Editing a nanobody against an Escherichia coli protein

The target was the Norphogenetic protein of Escherichia coli, possibly a single domain of it: MLLSLPDVKEREVRDGVLCFRRVAERGTEPKNTNSPEWRAWRWSAHFGLCEDENEIASGNSAYGALNLVFHIGFKHVALVGVDATQEPRVHSGGTPKNLSHLPLLFQSAREQIDVVSCGKMGGIPQMTLKEWLKNT

The starting design was a nanobody, numbered here sequentially along its chain: QVQLVESGGGLVQPGGSLRLSCAASGFYILIYNTYWVRQAPGKGPEWLSHMSPFGGTTKYTDSVKGRFTISRDNAKNTLYLQMNSLKPDDTAVYYCVARGLLSRSRYYWGQGTQVTVSS

A model of the two together, with the target as the first chain:
Amino acid sequence: MLLSLPDVKEREVRDGVLCFRRVAERGTEPKNTNSPEWRAWRWSAHFGLCEDENEIASGNSAYGALNLVFHIGFKHVALVGVDATQEPRVHSGGTPKNLSHLPLLFQSAREQIDVVSCGKMGGIPQMTLKEWLKNT
Amino acid sequence: QVQLVESGGGLVQPGGSLRLSCAASGFYILIYNTYWVRQAPGKGPEWLSHMSPFGGTTKYTDSVKGRFTISRDNAKNTLYLQMNSLKPDDTAVYYCVARGLLSRSRYYWGQGTQVTVSS
Repeated sequence: MLLSLPDVKEREVRDGVLCFRRVAERGTEPKNTNSPEWRAWRWSAHFGLCEDENEIASGNSAYGALNLVFHIGFKHVALVGVDATQEPRVHSGGTPKNLSHLPLLFQSAREQIDVVSCGKMGGIPQMTLKEWLKNT
Repeated sequence: QVQLVESGGGLVQPGGSLRLSCAASGFYILIYNTYWVRQAPGKGPEWLSHMSPFGGTTKYTDSVKGRFTISRDNAKNTLYLQMNSLKPDDTAVYYCVARGLLSRSRYYWGQGTQVTVSS
């Protein structure tokens, strides 16, 4: 169910397929290439969720999924298995990914949706899934 | 919880310098609009300086332009105001202020730090 977003000027809708415009932002390259802000620049991240229903913020696929859930109208979201680490994922079998920019992305959405982490991520409230389910 | 804590205020003679610090917690200062605001006795607040997210834009009011410099240390999550060539008219409580990315975002204020410029 993940979107593969086309680069289009206008939204297209087809039977069984929803199309969204990816909103990307590319400013001045940060000087420190080891920083989370450089990673955000590298992936053309758009900070804050797009409020236009035809748009999805760029920068990471889980962050884009949060933008979709925001469009659907969910108010409370727990991130499960979304980690801001450099460790390889078990089923990826590949090179560790530097996801150090994810805390910046998800924190930027906090004024728009109640998003919390049940995984390894700073920048937003942390809790266990059991704790989250009990309070919601 | 979002908190802003100012420090570095004090008594200084005219022509002197001070560096104010604003330690942020509960959020990444890098992705917020940040400001320095002062309020002198019996006056309304004066918005002195603004730094945009990622430091792309800095702005100053005319009364401090060329004398004050806003800066940020992202690793320490701290905003600074370097104040040079201080004048008695700069005597005020100085506040650090942060605001998110949306037009409707709320403003978060620190408690303020007193700066007194006197002979």

All structures and binding outcomes below were predicted by computation, and none was measured in the laboratory.

The first trial put glutamine in place of Tyr28, in the binder's CDR1. The tyrosine lay against the target's Pro103, Leu104, Gln107 and Gly123, and it hydrogen-bonded through its own backbone to Gln107 and also to the backbone of Gly123. With this edit, the binder's predicted affinity for the target fell. The variant could not be placed reliably on the target, so it had no contacts to inspect. Glutamine can form hydrogen bonds, but it probably could not replace a broad ring resting on proline and leucine. The starting design remained the template, the best design so far and the basis for the next edit.

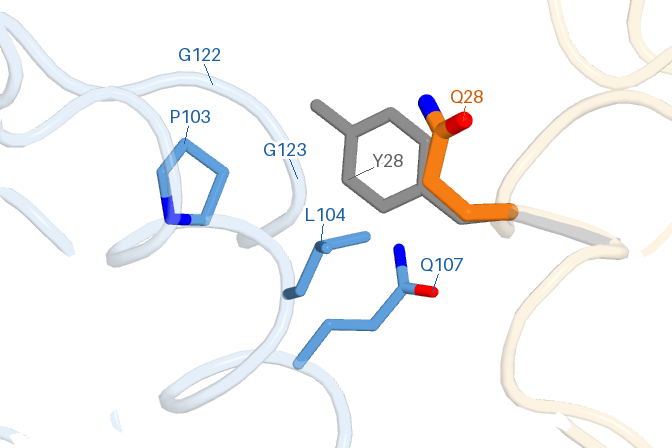
Glutamine (orange) in place of Tyr28 (gray), with the variant laid onto the template's pose and the target's Pro103, Leu104, Gln107, Gly122 and Gly123 in blue. Each close-up shows one of several predicted models, with close polar atoms joined by dashes; the description keeps to bonds found in a majority of the models.

The second trial introduced isoleucine in place of Leu102, a CDR3 residue that rested on Gln112 in a target loop. When this edit was made, what emerged was looser predicted binding, and no dependable pose was found. The two side chains are equal in size and similarly nonpolar, but isoleucine branches next to the backbone. That difference in shape may have disturbed the fit or the course of the loop. Leu102 was kept.

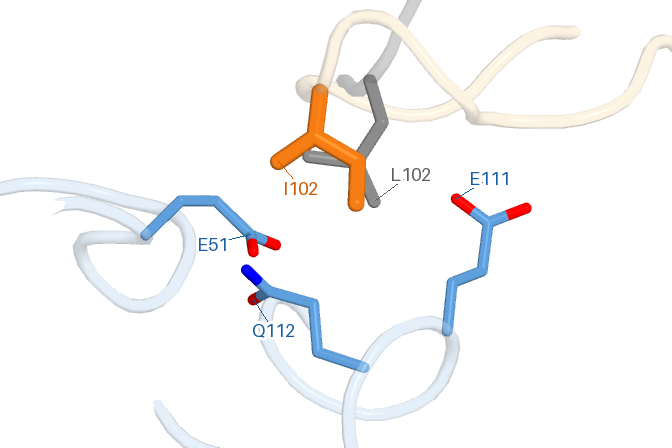
Isoleucine in place of Leu102, with the target's Glu51, Glu111 and Gln112.

The third trial placed lysine at the position of Ile31, in CDR1. The isoleucine sat among the target's Phe47, Leu104, Gln107 and Ser108, where a loop meets a helix. The lysine variant was predicted to bind worse than the template. Its position on the target was uncertain. A likely reason was that a charged group had been brought into a partly nonpolar site with no acidic partner among those neighbors. The edit was dropped.

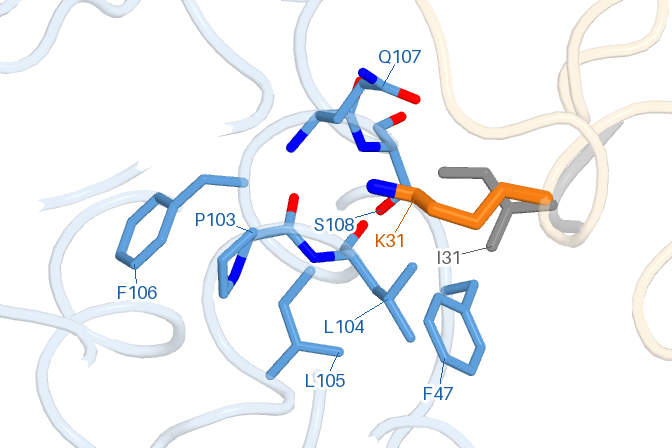
Lysine in place of Ile31, laid onto the template's pose, with the target's Phe47 and the stretch from Pro103 to Ser108.

The fourth trial used valine in place of Leu30, a CDR1 residue that touched the target's Glu37 and Leu104. For valine on the binder, computed binding was up against the template. Val30 kept the same partners, and the binder's framework residue Asn74, already hydrogen-bonded to Glu37, now packed against it as well. The shorter side chain may have let the surfaces settle closer while preserving the nonpolar contact with Leu104. This variant became the template.

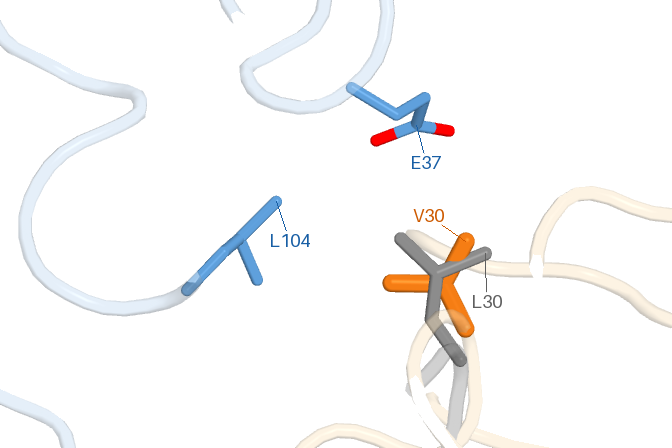
Valine in place of Leu30, with the target's Glu37 and Leu104.

The fifth trial combined phenylalanine in place of Ile31 with two CDR3 edits, alanine in place of Gly100 and glutamate in place of Leu101. Ile31 occupied its site between the target's Phe47 and Leu104, Gly100 only grazed the target's Glu111, and Leu101 leaned on Phe47. Under these edits, predicted affinity went down sharply, and no trustworthy pose remained. The larger ring could have crowded its site, the added methyl group could have strained CDR3, and glutamate would be a poor partner for an aromatic face. The trial could not separate these possibilities, and none of the edits was kept.

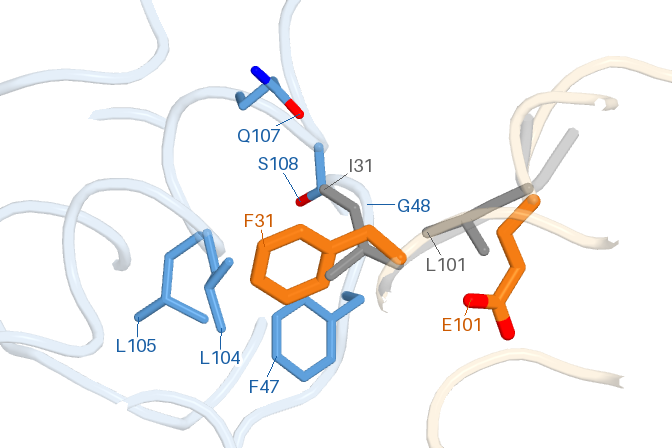
Phenylalanine in place of Ile31 and glutamate in place of Leu101, laid onto the template's pose, with target residues including Phe47, Leu104, Gln107 and Ser108.

The sixth trial put aspartate in place of Gly55, a CDR2 residue with no consistent contact with the target. The binder was modified through this edit alone, and its predicted affinity held about steady. Asp55 just brushed Thr28 in a target loop, apparently too lightly to matter. The template kept its glycine.

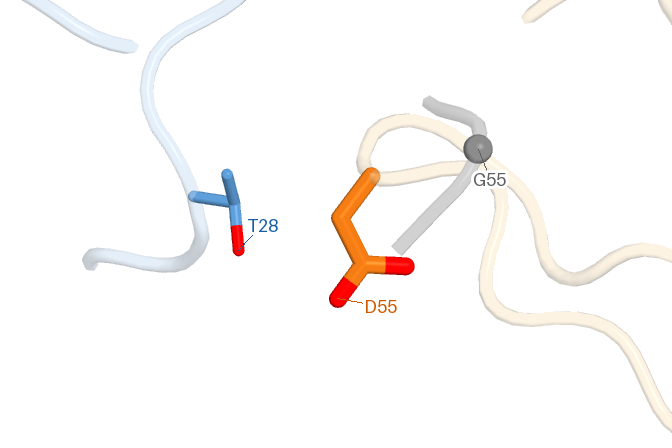
Aspartate in place of Gly55, with the target's Thr28.

The seventh trial brought together valine in place of Phe27, glycine in place of Leu101 and serine in place of Arg104. Phe27, in CDR1, made only glancing contact with the target's Gln107. In CDR3, Leu101 rested on the target's Phe47 and Arg104 formed a salt bridge with its Glu51. Once these edits were introduced, the model showed much looser binding and gave no reliable placement. Every edit shortened a side chain, and losing both a nonpolar contact and a charge pair was a plausible cause, although no single edit could be blamed. All were discarded.

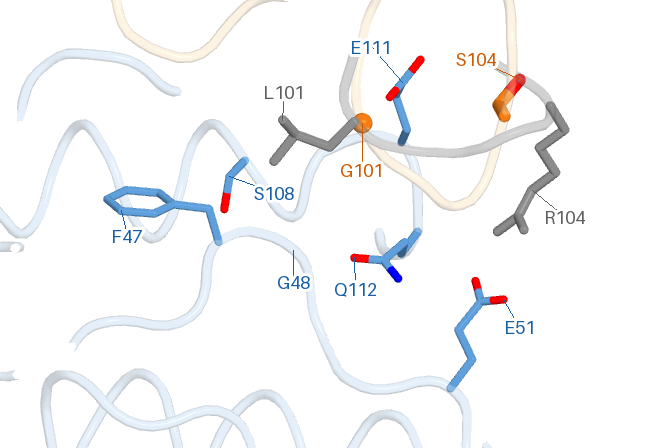
Serine in place of Arg104 and glycine in place of Leu101, laid onto the template's pose, with target residues including Phe47, Glu51 and Glu111.

The eighth trial combined methionine in place of Thr34, arginine in place of Phe54 and isoleucine in place of Leu101. Thr34, in CDR1, had no regular partner on the target. Phe54, in CDR2, lay against the target's Glu37 and Phe47, and Leu101 also touched Phe47. This variant was expected to bind better than the template. Met34 stayed clear of the target, and Ile101 preserved the contact with Phe47. Arg54 gave up Glu37 but still packed on Phe47, and it formed hydrogen bonds to the backbone of the target's Glu25 and Ala45. Arginine can lay its long stem against a ring while its tip donates hydrogen bonds, which made it an attractive explanation, though it was not tested alone. All three edits passed into the new template.

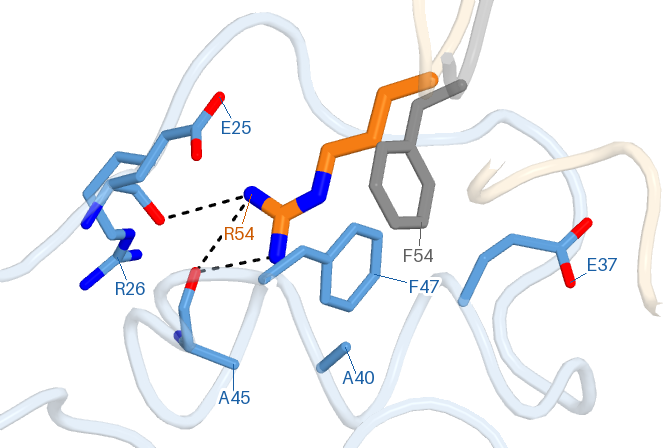
Arginine in place of Phe54, with the target's Glu25, Arg26, Glu37, Ala40, Ala45 and Phe47.

The ninth trial used serine in place of Gly100, which made only slight contact with the target's Glu111. For serine at this position, predicted binding was far down against the template, and the pose became uncertain. So slight a contact did not explain the loss. Glycine permits backbone angles and tight spaces that other residues do not, and CDR3 may have depended on that freedom. The earlier variant carrying alanine here was consistent with this reading. Gly100 stayed.

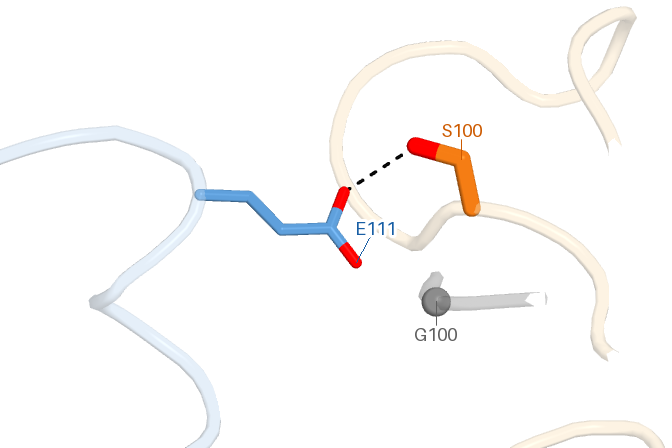
Serine in place of Gly100, with the target's Glu111.

The tenth trial introduced isoleucine in place of Tyr28, glutamine in place of Val30 and phenylalanine in place of Ile101. Tyr28 covered the target's Pro103, Leu104, Gln107 and Gly123, Val30 touched its Glu37 and Leu104, and Ile101 met its Phe47. Under this combination, computed affinity dropped steeply, and the model could not settle on a pose. Removing the tyrosine ring had already been costly by itself, but a polar group beside the target's Leu104 or extra bulk against Phe47 could also have contributed. The template was unchanged.

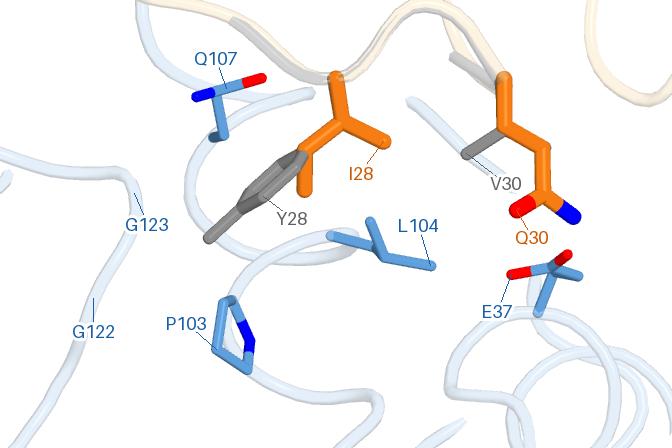
Isoleucine in place of Tyr28 and glutamine in place of Val30, laid onto the template's pose, with target residues including Glu37, Pro103, Leu104, Gln107 and Gly123.

The eleventh trial put phenylalanine in place of Ile31, this time by itself. The isoleucine still contacted the target's Phe47, Leu104, Gln107 and Ser108. Through this one edit the binder's predicted affinity fell a long way, and no credible pose was obtained. Nonpolar character alone was evidently insufficient, perhaps because a rigid ring did not fit the space that held isoleucine. This edit might therefore have been enough to account for the fifth trial, although that trial used an earlier template. It was not retained.

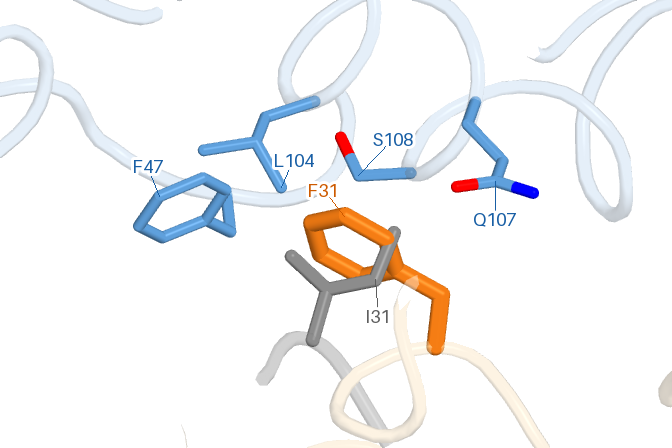
Phenylalanine in place of Ile31, with the target's Phe47, Leu104, Gln107 and Ser108.

The twelfth trial set arginine in place of Ile31, in the same site between the target's Phe47 and its helix. With arginine introduced, the result was far looser predicted binding, again without a dependable pose. Lysine, phenylalanine and arginine all reach farther than isoleucine, and two of them carry charge. Together they suggested a snug site suited to a compact nonpolar side chain. Ile31 was kept.

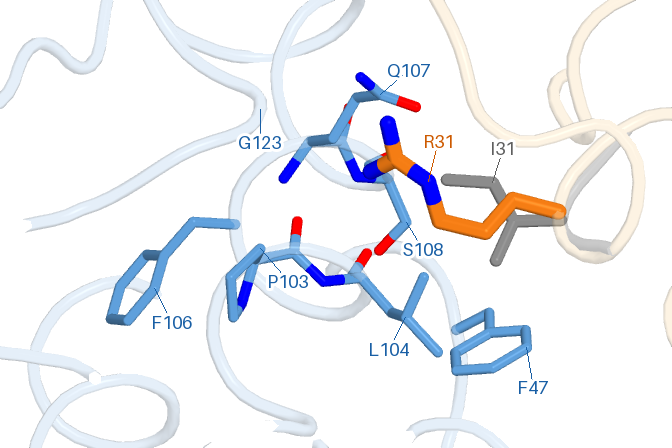
Arginine in place of Ile31, laid onto the template's pose, with target residues including Phe47, Leu104, Gln107 and Ser108.

The thirteenth trial used asparagine in place of Tyr28, whose ring spanned the target's helix at Pro103, Leu104 and Gln107 and the loop at Gly123. The asparagine variant was predicted to bind much worse, and it could not be positioned with confidence. As with glutamine, a smaller amide probably left much of this surface uncovered. The tyrosine remained.

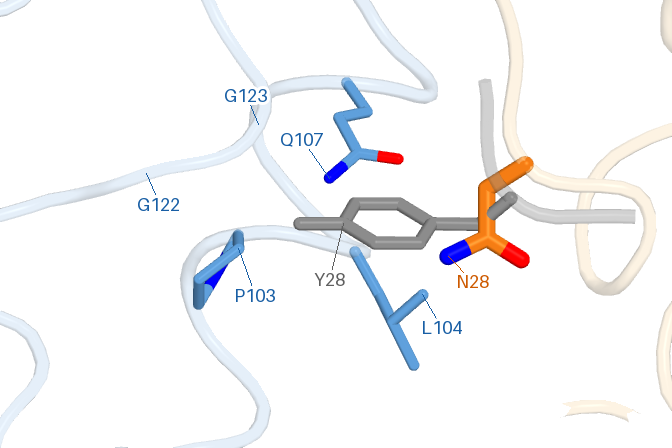
Asparagine in place of Tyr28, with the target's Pro103, Leu104, Gln107, Gly122 and Gly123.

The fourteenth trial returned to aspartate in place of Gly55, on a template that now carried Met34, Arg54 and Ile101. The glycine still had no lasting contact with the target. For aspartate on this binder, modelled binding was up against the template. Asp55 packed against the target's Gly27 and hydrogen-bonded to the backbone of Thr28, while the binder's Arg54 gained packing against Glu25. A carboxylate is a good acceptor for a backbone amide, and the neighboring arginine may have held CDR2 close enough for the bond to form. An edit that had been neutral on one template thus helped on another, and it was carried forward.

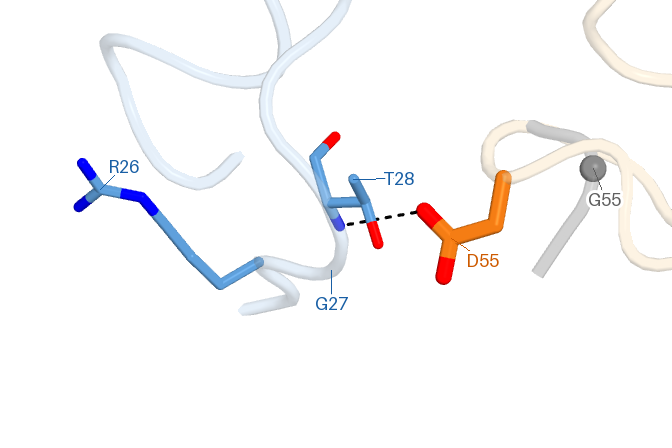
Aspartate in place of Gly55, with the target's Arg26, Gly27 and Thr28.

The fifteenth trial combined arginine in place of Gly26, asparagine in place of Arg54 and lysine in place of Leu102. Gly26, in CDR1, skimmed the target's Gln107. Arg54 packed on the target's Glu25 and Phe47, formed a salt bridge with Glu25 and bonded to the backbone of Glu25 and Ala45. Leu102 rested on the target's Glu111 and Gln112. Under these edits, predicted affinity went down greatly. The binder's new Arg26 still only skimmed Gln107. Asn54 retained Phe47 and a hydrogen bond to Glu25 but lost the salt bridge and backbone bonds, and Lys102 touched Gln112 alone. The binder's Asp55 also lost its hold on Gly27 and Thr28, and its Arg104 parted from Glu51. Both CDR2 and CDR3 seemed to have loosened, though the share of each edit was unknown. The edits were rejected.

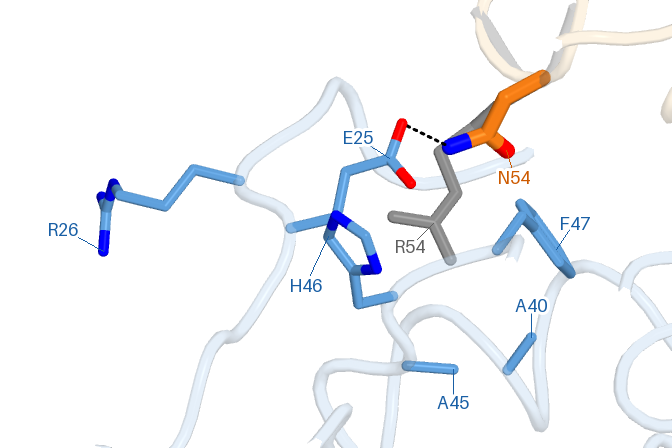
Asparagine in place of Arg54, with the target's Glu25, Arg26, Ala40, Ala45, His46 and Phe47.

The best design was the template from the fourteenth trial, carrying Val30, Met34, Arg54, Asp55 and Ile101. It was predicted to bind far better than the starting design, with moderate confidence in the modelled interface.

Its sequence was: QVQLVESGGGLVQPGGSLRLSCAASGFYIVIYNMYWVRQAPGKGPEWLSHMSPRDGTTKYTDSVKGRFTISRDNAKNTLYLQMNSLKPDDTAVYYCVARGILSRSRYYWGQGTQVTVSS

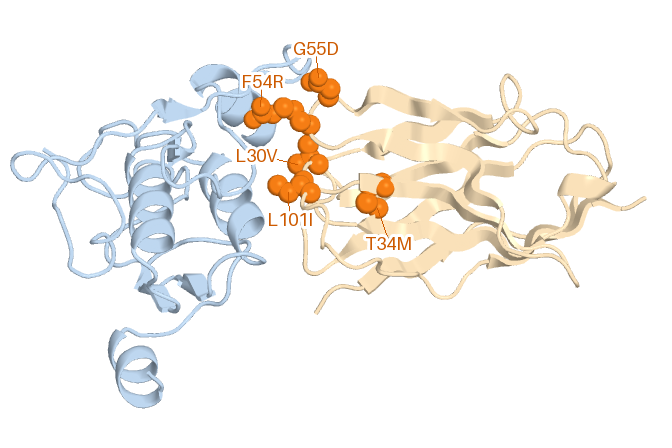
The whole final complex, with the target in pale blue, the binder in pale orange and the side chains that differ from the start as orange spheres.

The predictions favored a binder that covered the target's Phe47 and the helix from Pro103 to Ser108 with closely fitted side chains. That meant the tyrosine ring at binder position 28, a small nonpolar valine at 30 against the target's Leu104, isoleucine at 31, and an aliphatic residue at 101 against Phe47. Around this center they favored polar partners for the target's acidic groups and exposed backbone. The binder's Arg54 and Asp55 engaged the loop from Glu25 to Thr28, while its Asn74, Arg104 and Ser105 met Glu37, Glu51 and Glu111, respectively, although those last pairings were never tested singly. In CDR3, glycine at 100 and leucine at 102 were best left in place. The changes to avoid were smaller polar residues at binder position 28, bulky or charged residues at 31, a side chain at 100, and branching next to the backbone at 102.